Client: The target is a MIP18 family-like domain-containing protein from Rhodospirillales: MITEDEIREALRQVIDPDVGVNIVDLGLVESIRVAPEGIYVDLIMTTPACPQSAYLADQSERVAREAAKDELPVSVEVLDSPFWEPSRMSASAKAIMGWPG

The starting design is an 81-residue minibinder: PSVRELWEEFKRRAQAIIARYNPAEAIRRVEVAGREAERAMREELARHGSAEAEANFDEFMMLVEMQLMILYRRRERARQQ

Computed backbone of the complex, before any changes:
């Protein structure tokens, strides 16, 4: 069975079009749960009322489904909280942005 | 108020602004809110600076930069619609 870490690694393929950084390094992946019946991913957005939320959810579902070899259904939910903070970014993502780590 | 409290106040203001206004107006209002919070934080740092408060201030400046960058990009996409 595919692991949570494998799903998270696959989600690095999904790029936030507003920031140009993958959603894992941006800290948009709030949770991943792998269960016998399916895969559940919760996302947050860097900025409220994101018009790209459906796109990011669709891409996350696609990537997670591909990583699981289409053996499990995938459910992606975009949460309204918590409010995103820069501390959620990886050191590498902050470096790309020109920010101190 | 502490730097962290000023940061939390800014987040509440920014969320309300972004939810209410189109990108062009949201940019202007977030800039004003950010400068007001920055001024208050610099005053607090001058009175009661600490490593933790300085780190919170640095995080605040990154937050403002990110929000404005995204709002500018939303404005660009709205112009193309």
């Amino acid at each position: 069975m595919i692991t949570e870490d494998e799903i998270r690694e696959a989600l690095r393929q999904v790029i936030d079009p507003d920031v140009g950084v993958n959603i894992v390094d941006l800290g948009l992946v709030e949770s991943i749960r792998v269960a016998p019946e399916g895969i559940y991913v919760d996302l947050i957005m860097t900025t409220p009322a994101c018009p790209q939320s459906a796109y990011l959810a669709d891409q996350s579902e696609r990537v997670a489904r591909e990583a699981a070899k289409d053996e499990l259904p995938v459910s992606v939910e975009v949460l309204d909280s918590p409010f995103w903070e820069p501390s959620r970014m990886s050191a590498s993502a902050k470096a790309i942005m020109g920010w101190p780590g | 108020p502490s730097v962290r409290e000023l940061w939390e106040e800014f987040k509440r203001r920014a969320q309300a602004i972004i939810a209410r206004y189109n990108p062009a107006e949201a940019i202007r209002r977030v800039e004003v809110a950010g400068r007001e919070a920055e001024r208050a934080m610099r005053e607090e740092l001058a009175r009661h600076g600490s490593a933790e408060a300085e780190a919170n201030f640095d995080e605040f400046m990154m937050l403002v930069e990110m929000q404005l960058m995204i709002l500018y990009r939303r404005r660009e996409r709205a112009r193309q619609q």

Where do they meet?

Consultant: Binder helices 1 and 3 cover a site made mostly of target loops, around D18, V19, T46 to P51, F83 to S87, M97 and W99. All structures and binding effects here are computed, not measured.

Client: Would you expect E59N/M62L/Q67N to loosen the binder's hold?

Consultant: No, the predicted hold is about the same. On helix 3, L62 takes over methionine's packing against target P86 and W99. The shorter asparagines give up hydrogen bonds to target S87, T46 and T47, perhaps offset by new ones from binder R74 and R77. The starting design remains the running best.

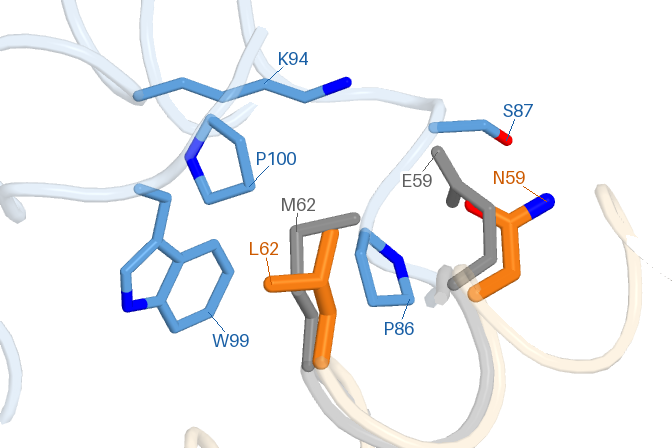
M62L and E59N near target P86, S87 and W99, with old side chains gray, new ones orange and target residues blue. Here and below, any dashes link polar atoms that lie close in one sampled model; only those that persist from model to model count as bonds in the text.

Client: Is L63P enhancing, neutral or detrimental?

Consultant: Severely detrimental, as modelled. Leucine rests against target W84 and P86, whereas this design finds no reliable placement. Proline lacks a backbone amide hydrogen and probably disrupts helix 3.

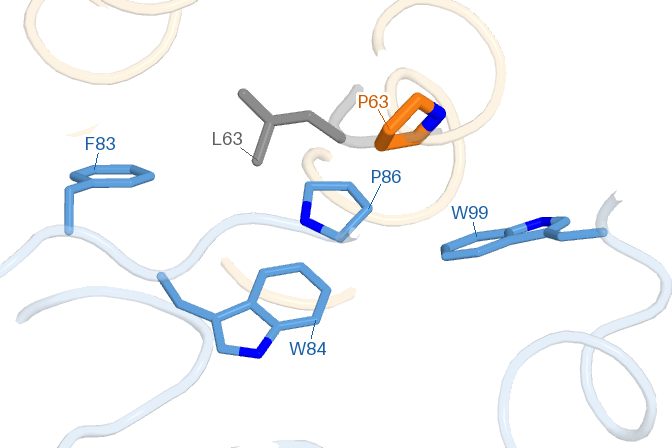
L63P laid onto the earlier pose, near target W84 and P86.

Client: If we make I70M, do we lose affinity?

Consultant: No, predicted affinity rises, giving a new running best. This helix 3 position keeps target D18 and T47 but releases V19. Flexible methionine may let its neighbors settle, as binder M66 and Q67 now reach target T46 and F83, respectively.

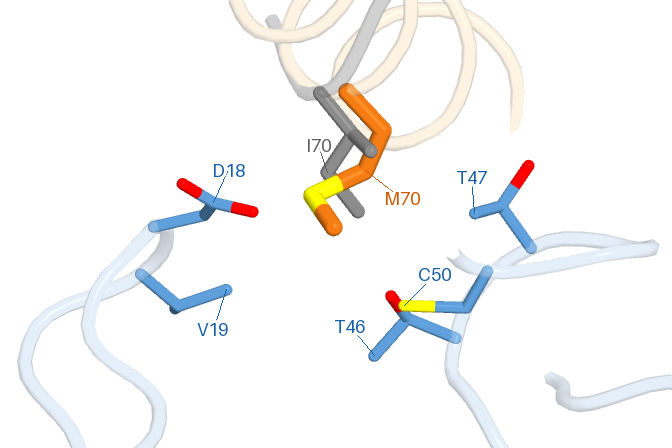
I70M beside target D18, V19 and T47.

Client: Relative to the running best, is E59S/L63P/Q67G tighter or looser?

Consultant: Far looser in the prediction, with no dependable pose. Proline returns, glycine also disfavors helices, and the side chains bonding to target S87, K94, T46 and T47 are gone.

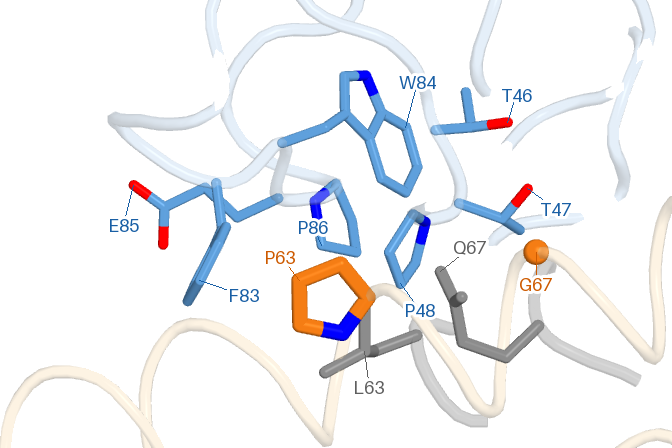
L63P and Q67G near target T47, W84 and P86.

Client: Which better describes I18V/Q67L/R74E, stronger or weaker?

Consultant: A weaker predicted binder. On helix 1, V18 still meets target P48. However, leucine cannot make glutamine's hydrogen bonds to target T46 and T47, and glutamate loses arginine's bonds to the target backbone at P48 and A49. Either loss could contribute.

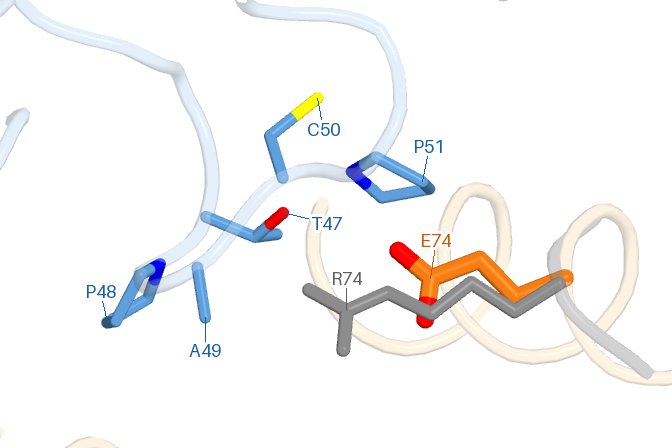
R74E near target P48, A49 and P51.

Client: Is binding worse or better with M62Y/R74L/R77N?

Consultant: Predicted binding is much worse, and no convincing complex forms. Removing both helix 3 arginines sacrifices those backbone bonds and a salt bridge to target D18, while tyrosine may crowd target P86 and W99.

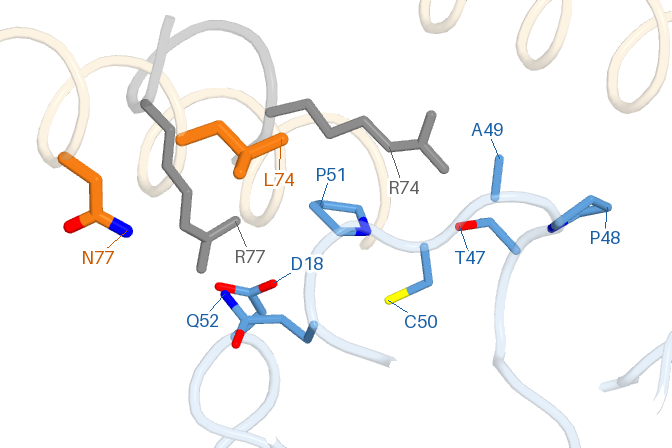
R74L and R77N near target D18, P48 and P51.

Client: Would you expect E59V/L63M/R73K to loosen the hold?

Consultant: Yes, the modelled hold loosens greatly. The original helix 3 residues engage target S87 and K94, W84 and P86, and D18, respectively. Without a trustworthy new pose, the responsible replacement is unclear.

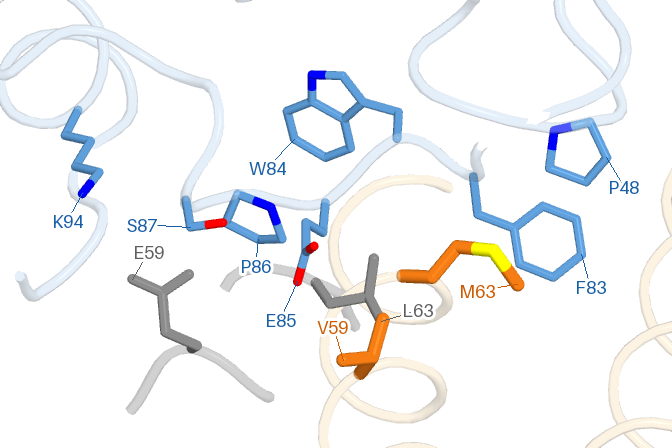
L63M and E59V near target W84, P86, S87 and K94.

Client: How would you classify Q15N's effect on affinity?

Consultant: Detrimental, by prediction. On helix 1, glutamine spans target P48 and F83. Asparagine, one carbon shorter, keeps only P48 here, which may explain the decline, though other contacts shift too.

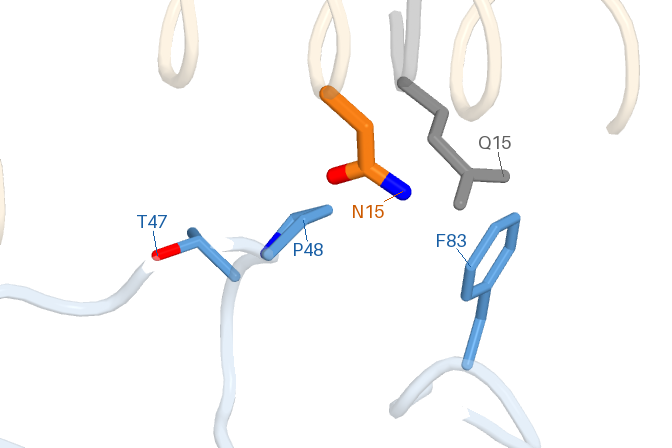
Q15N beside target P48 and F83.

Client: If we make M62Y/L63M/R73V, do we lose affinity?

Consultant: Yes, computed affinity falls sharply, leaving the pose uncertain. Valine cannot reproduce arginine's hydrogen bond to the target's D18 backbone, and the other replacements may disturb packing around target P86.

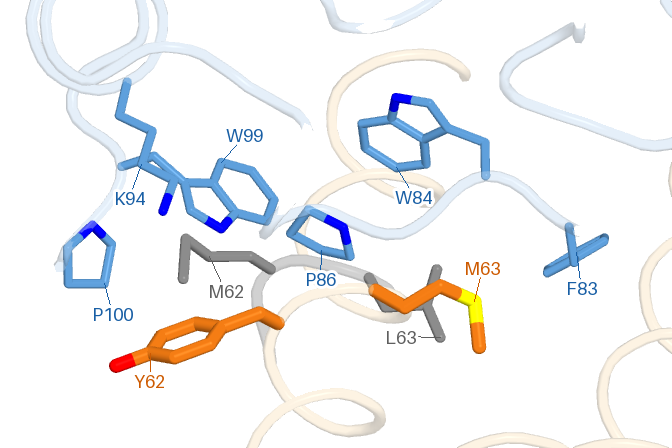
M62Y and L63M near target W84, P86 and W99.

Client: Is the E8D/I18L/R74G design tighter or looser than the running best?

Consultant: Much looser, as predicted, with no settled placement. The helix 1 replacements keep a negative charge at a position near target E85 and reshape the side chain that meets target P48. Glycine removes arginine's hydrogen bonds and may destabilize helix 3.

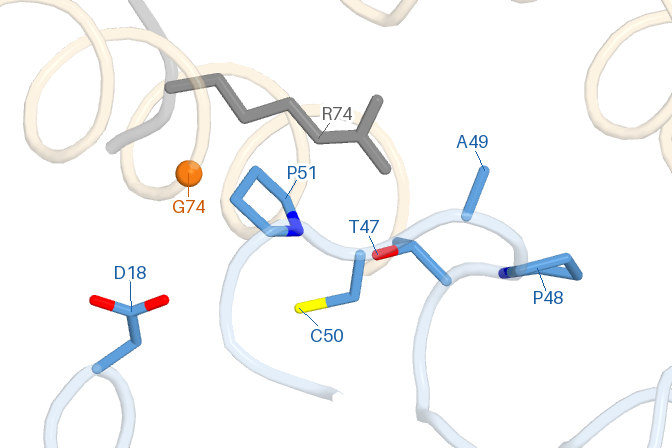
R74G near target P48, A49 and P51.

Client: Does Q67M make a stronger binder or a weaker one?

Consultant: A weaker one, computationally. Glutamine hydrogen-bonds to target T46 and T47 and leans on F83. Methionine has no amide and makes no lasting contact, so apparently nothing compensates.

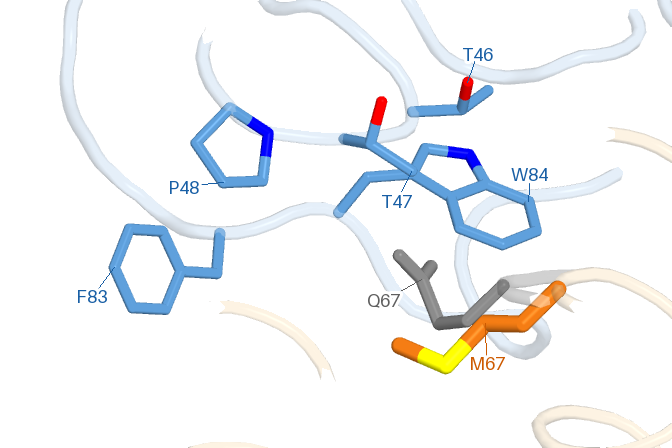
Q67M near target T46, T47 and F83.

Client: Is binding worse or better with W7Y?

Consultant: Predicted binding is far better, and this becomes the running best. Both rings lie against target E85 from helix 1. Binder R74 gains a hydrogen bond to target T47, while binder E59 loses its salt bridge to target K94. These contacts hardly explain so large a gain.

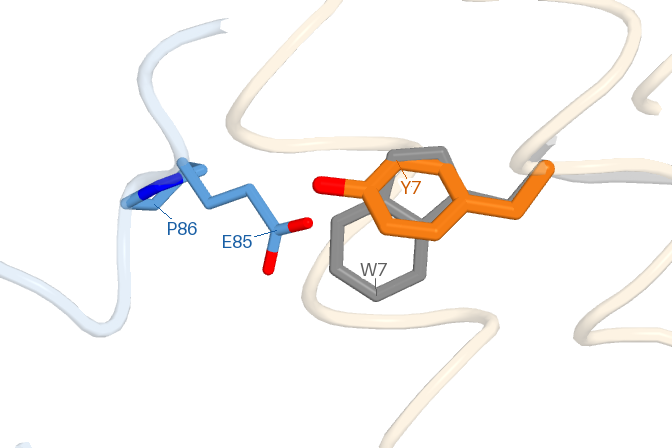
W7Y beside target E85 and P86.

Client: Would you expect Q15N/N22L/M70I to loosen the hold?

Consultant: No, the predicted hold tightens, and all three carry forward. Binder N15 now reaches both target P48 and F83, isoleucine adds target V19 and T46, and binder Y7 hydrogen-bonds to target E85. Binder loop position 22 has no persistent target contact before or after. Q15N alone hurts and M70I undoes an earlier gain, so N22L or the changed context may matter, but neither is isolated.

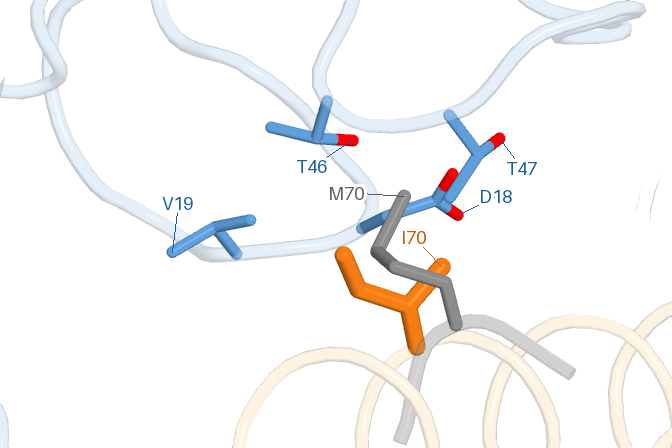
M70I among target D18, V19, T46 and T47.

Client: Is E65S enhancing, neutral or detrimental?

Consultant: About neutral in the prediction, so E65 stays. This helix 3 glutamate packs against and hydrogen-bonds to target W99, which serine only grazes. That interaction appears dispensable.

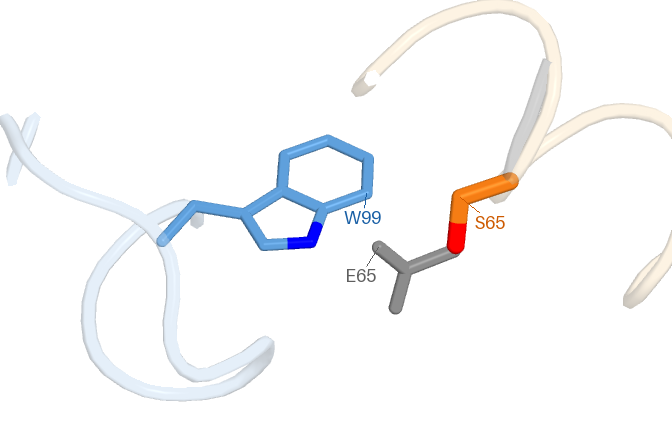
E65S beside target W99.

Client: If we make N15F/M62Y/I70F, do we lose affinity?

Consultant: Yes, expected affinity drops steeply, and the binder shifts. Its F15 loses target P48 and F83, Y62 loses target W99, and F70 loses target D18 and T47. Together, the rings may be too bulky.

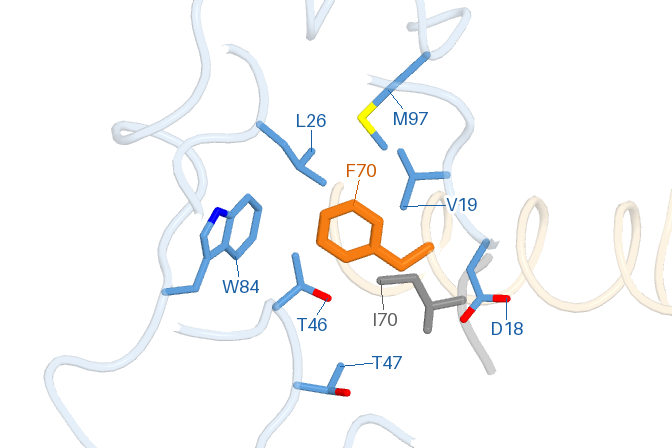
I70F near target D18, V19, T46 and T47.

Client: Relative to the running best, is R74L tighter or looser?

Consultant: Looser, as modelled. Leucine retains contact with target P51 but forfeits arginine's salt bridge to target D18 and hydrogen bond to T47, suggesting that packing alone is insufficient here.

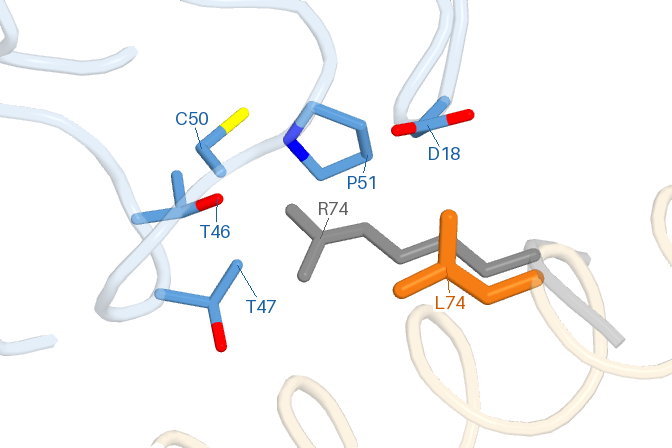
R74L near target D18, T47 and P51.

Client: Which design is best overall?

Consultant: The one carrying W7Y/Q15N/N22L, with isoleucine restored at 70, is predicted to bind far better than the start: PSVRELYEEFKRRANAIIARYLPAEAIRRVEVAGREAERAMREELARHGSAEAEANFDEFMMLVEMQLMILYRRRERARQQ

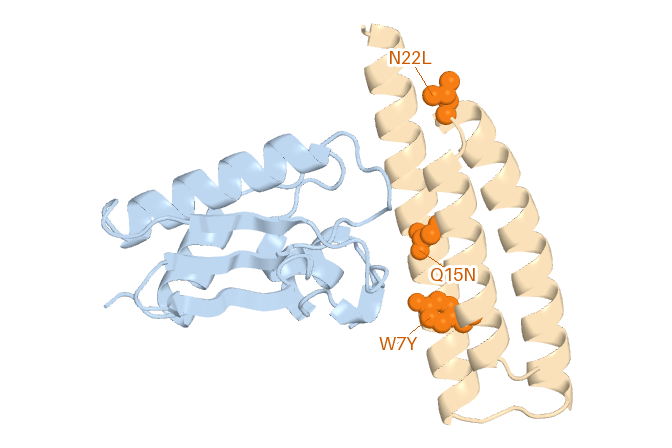
The final complex, with the target pale blue, the binder pale orange and side chains that differ from the start as orange spheres.

Client: What does this target want from a binder?

Consultant: The predictions favor a nonpolar helix 3 face, with M62, L63, M66, M69 and I70 covering target V19, W84, P86, M97 and W99, although M66 and M69 are never varied. Position 70 also accepts methionine. Alongside, binder R73, R74 and R77 supply charge and hydrogen bonds around target D18 and T47, with the clearest evidence for R74. On helix 1, they favor tyrosine at 7 beside target E85, while asparagine at 15 succeeds only in combination.

They argue against proline in helix 3, nonpolar replacements at 67 and removing arginine at 74. Glycine in that helix and aromatic rings at 15, 62 and 70 also look risky, though these appear only alongside other replacements.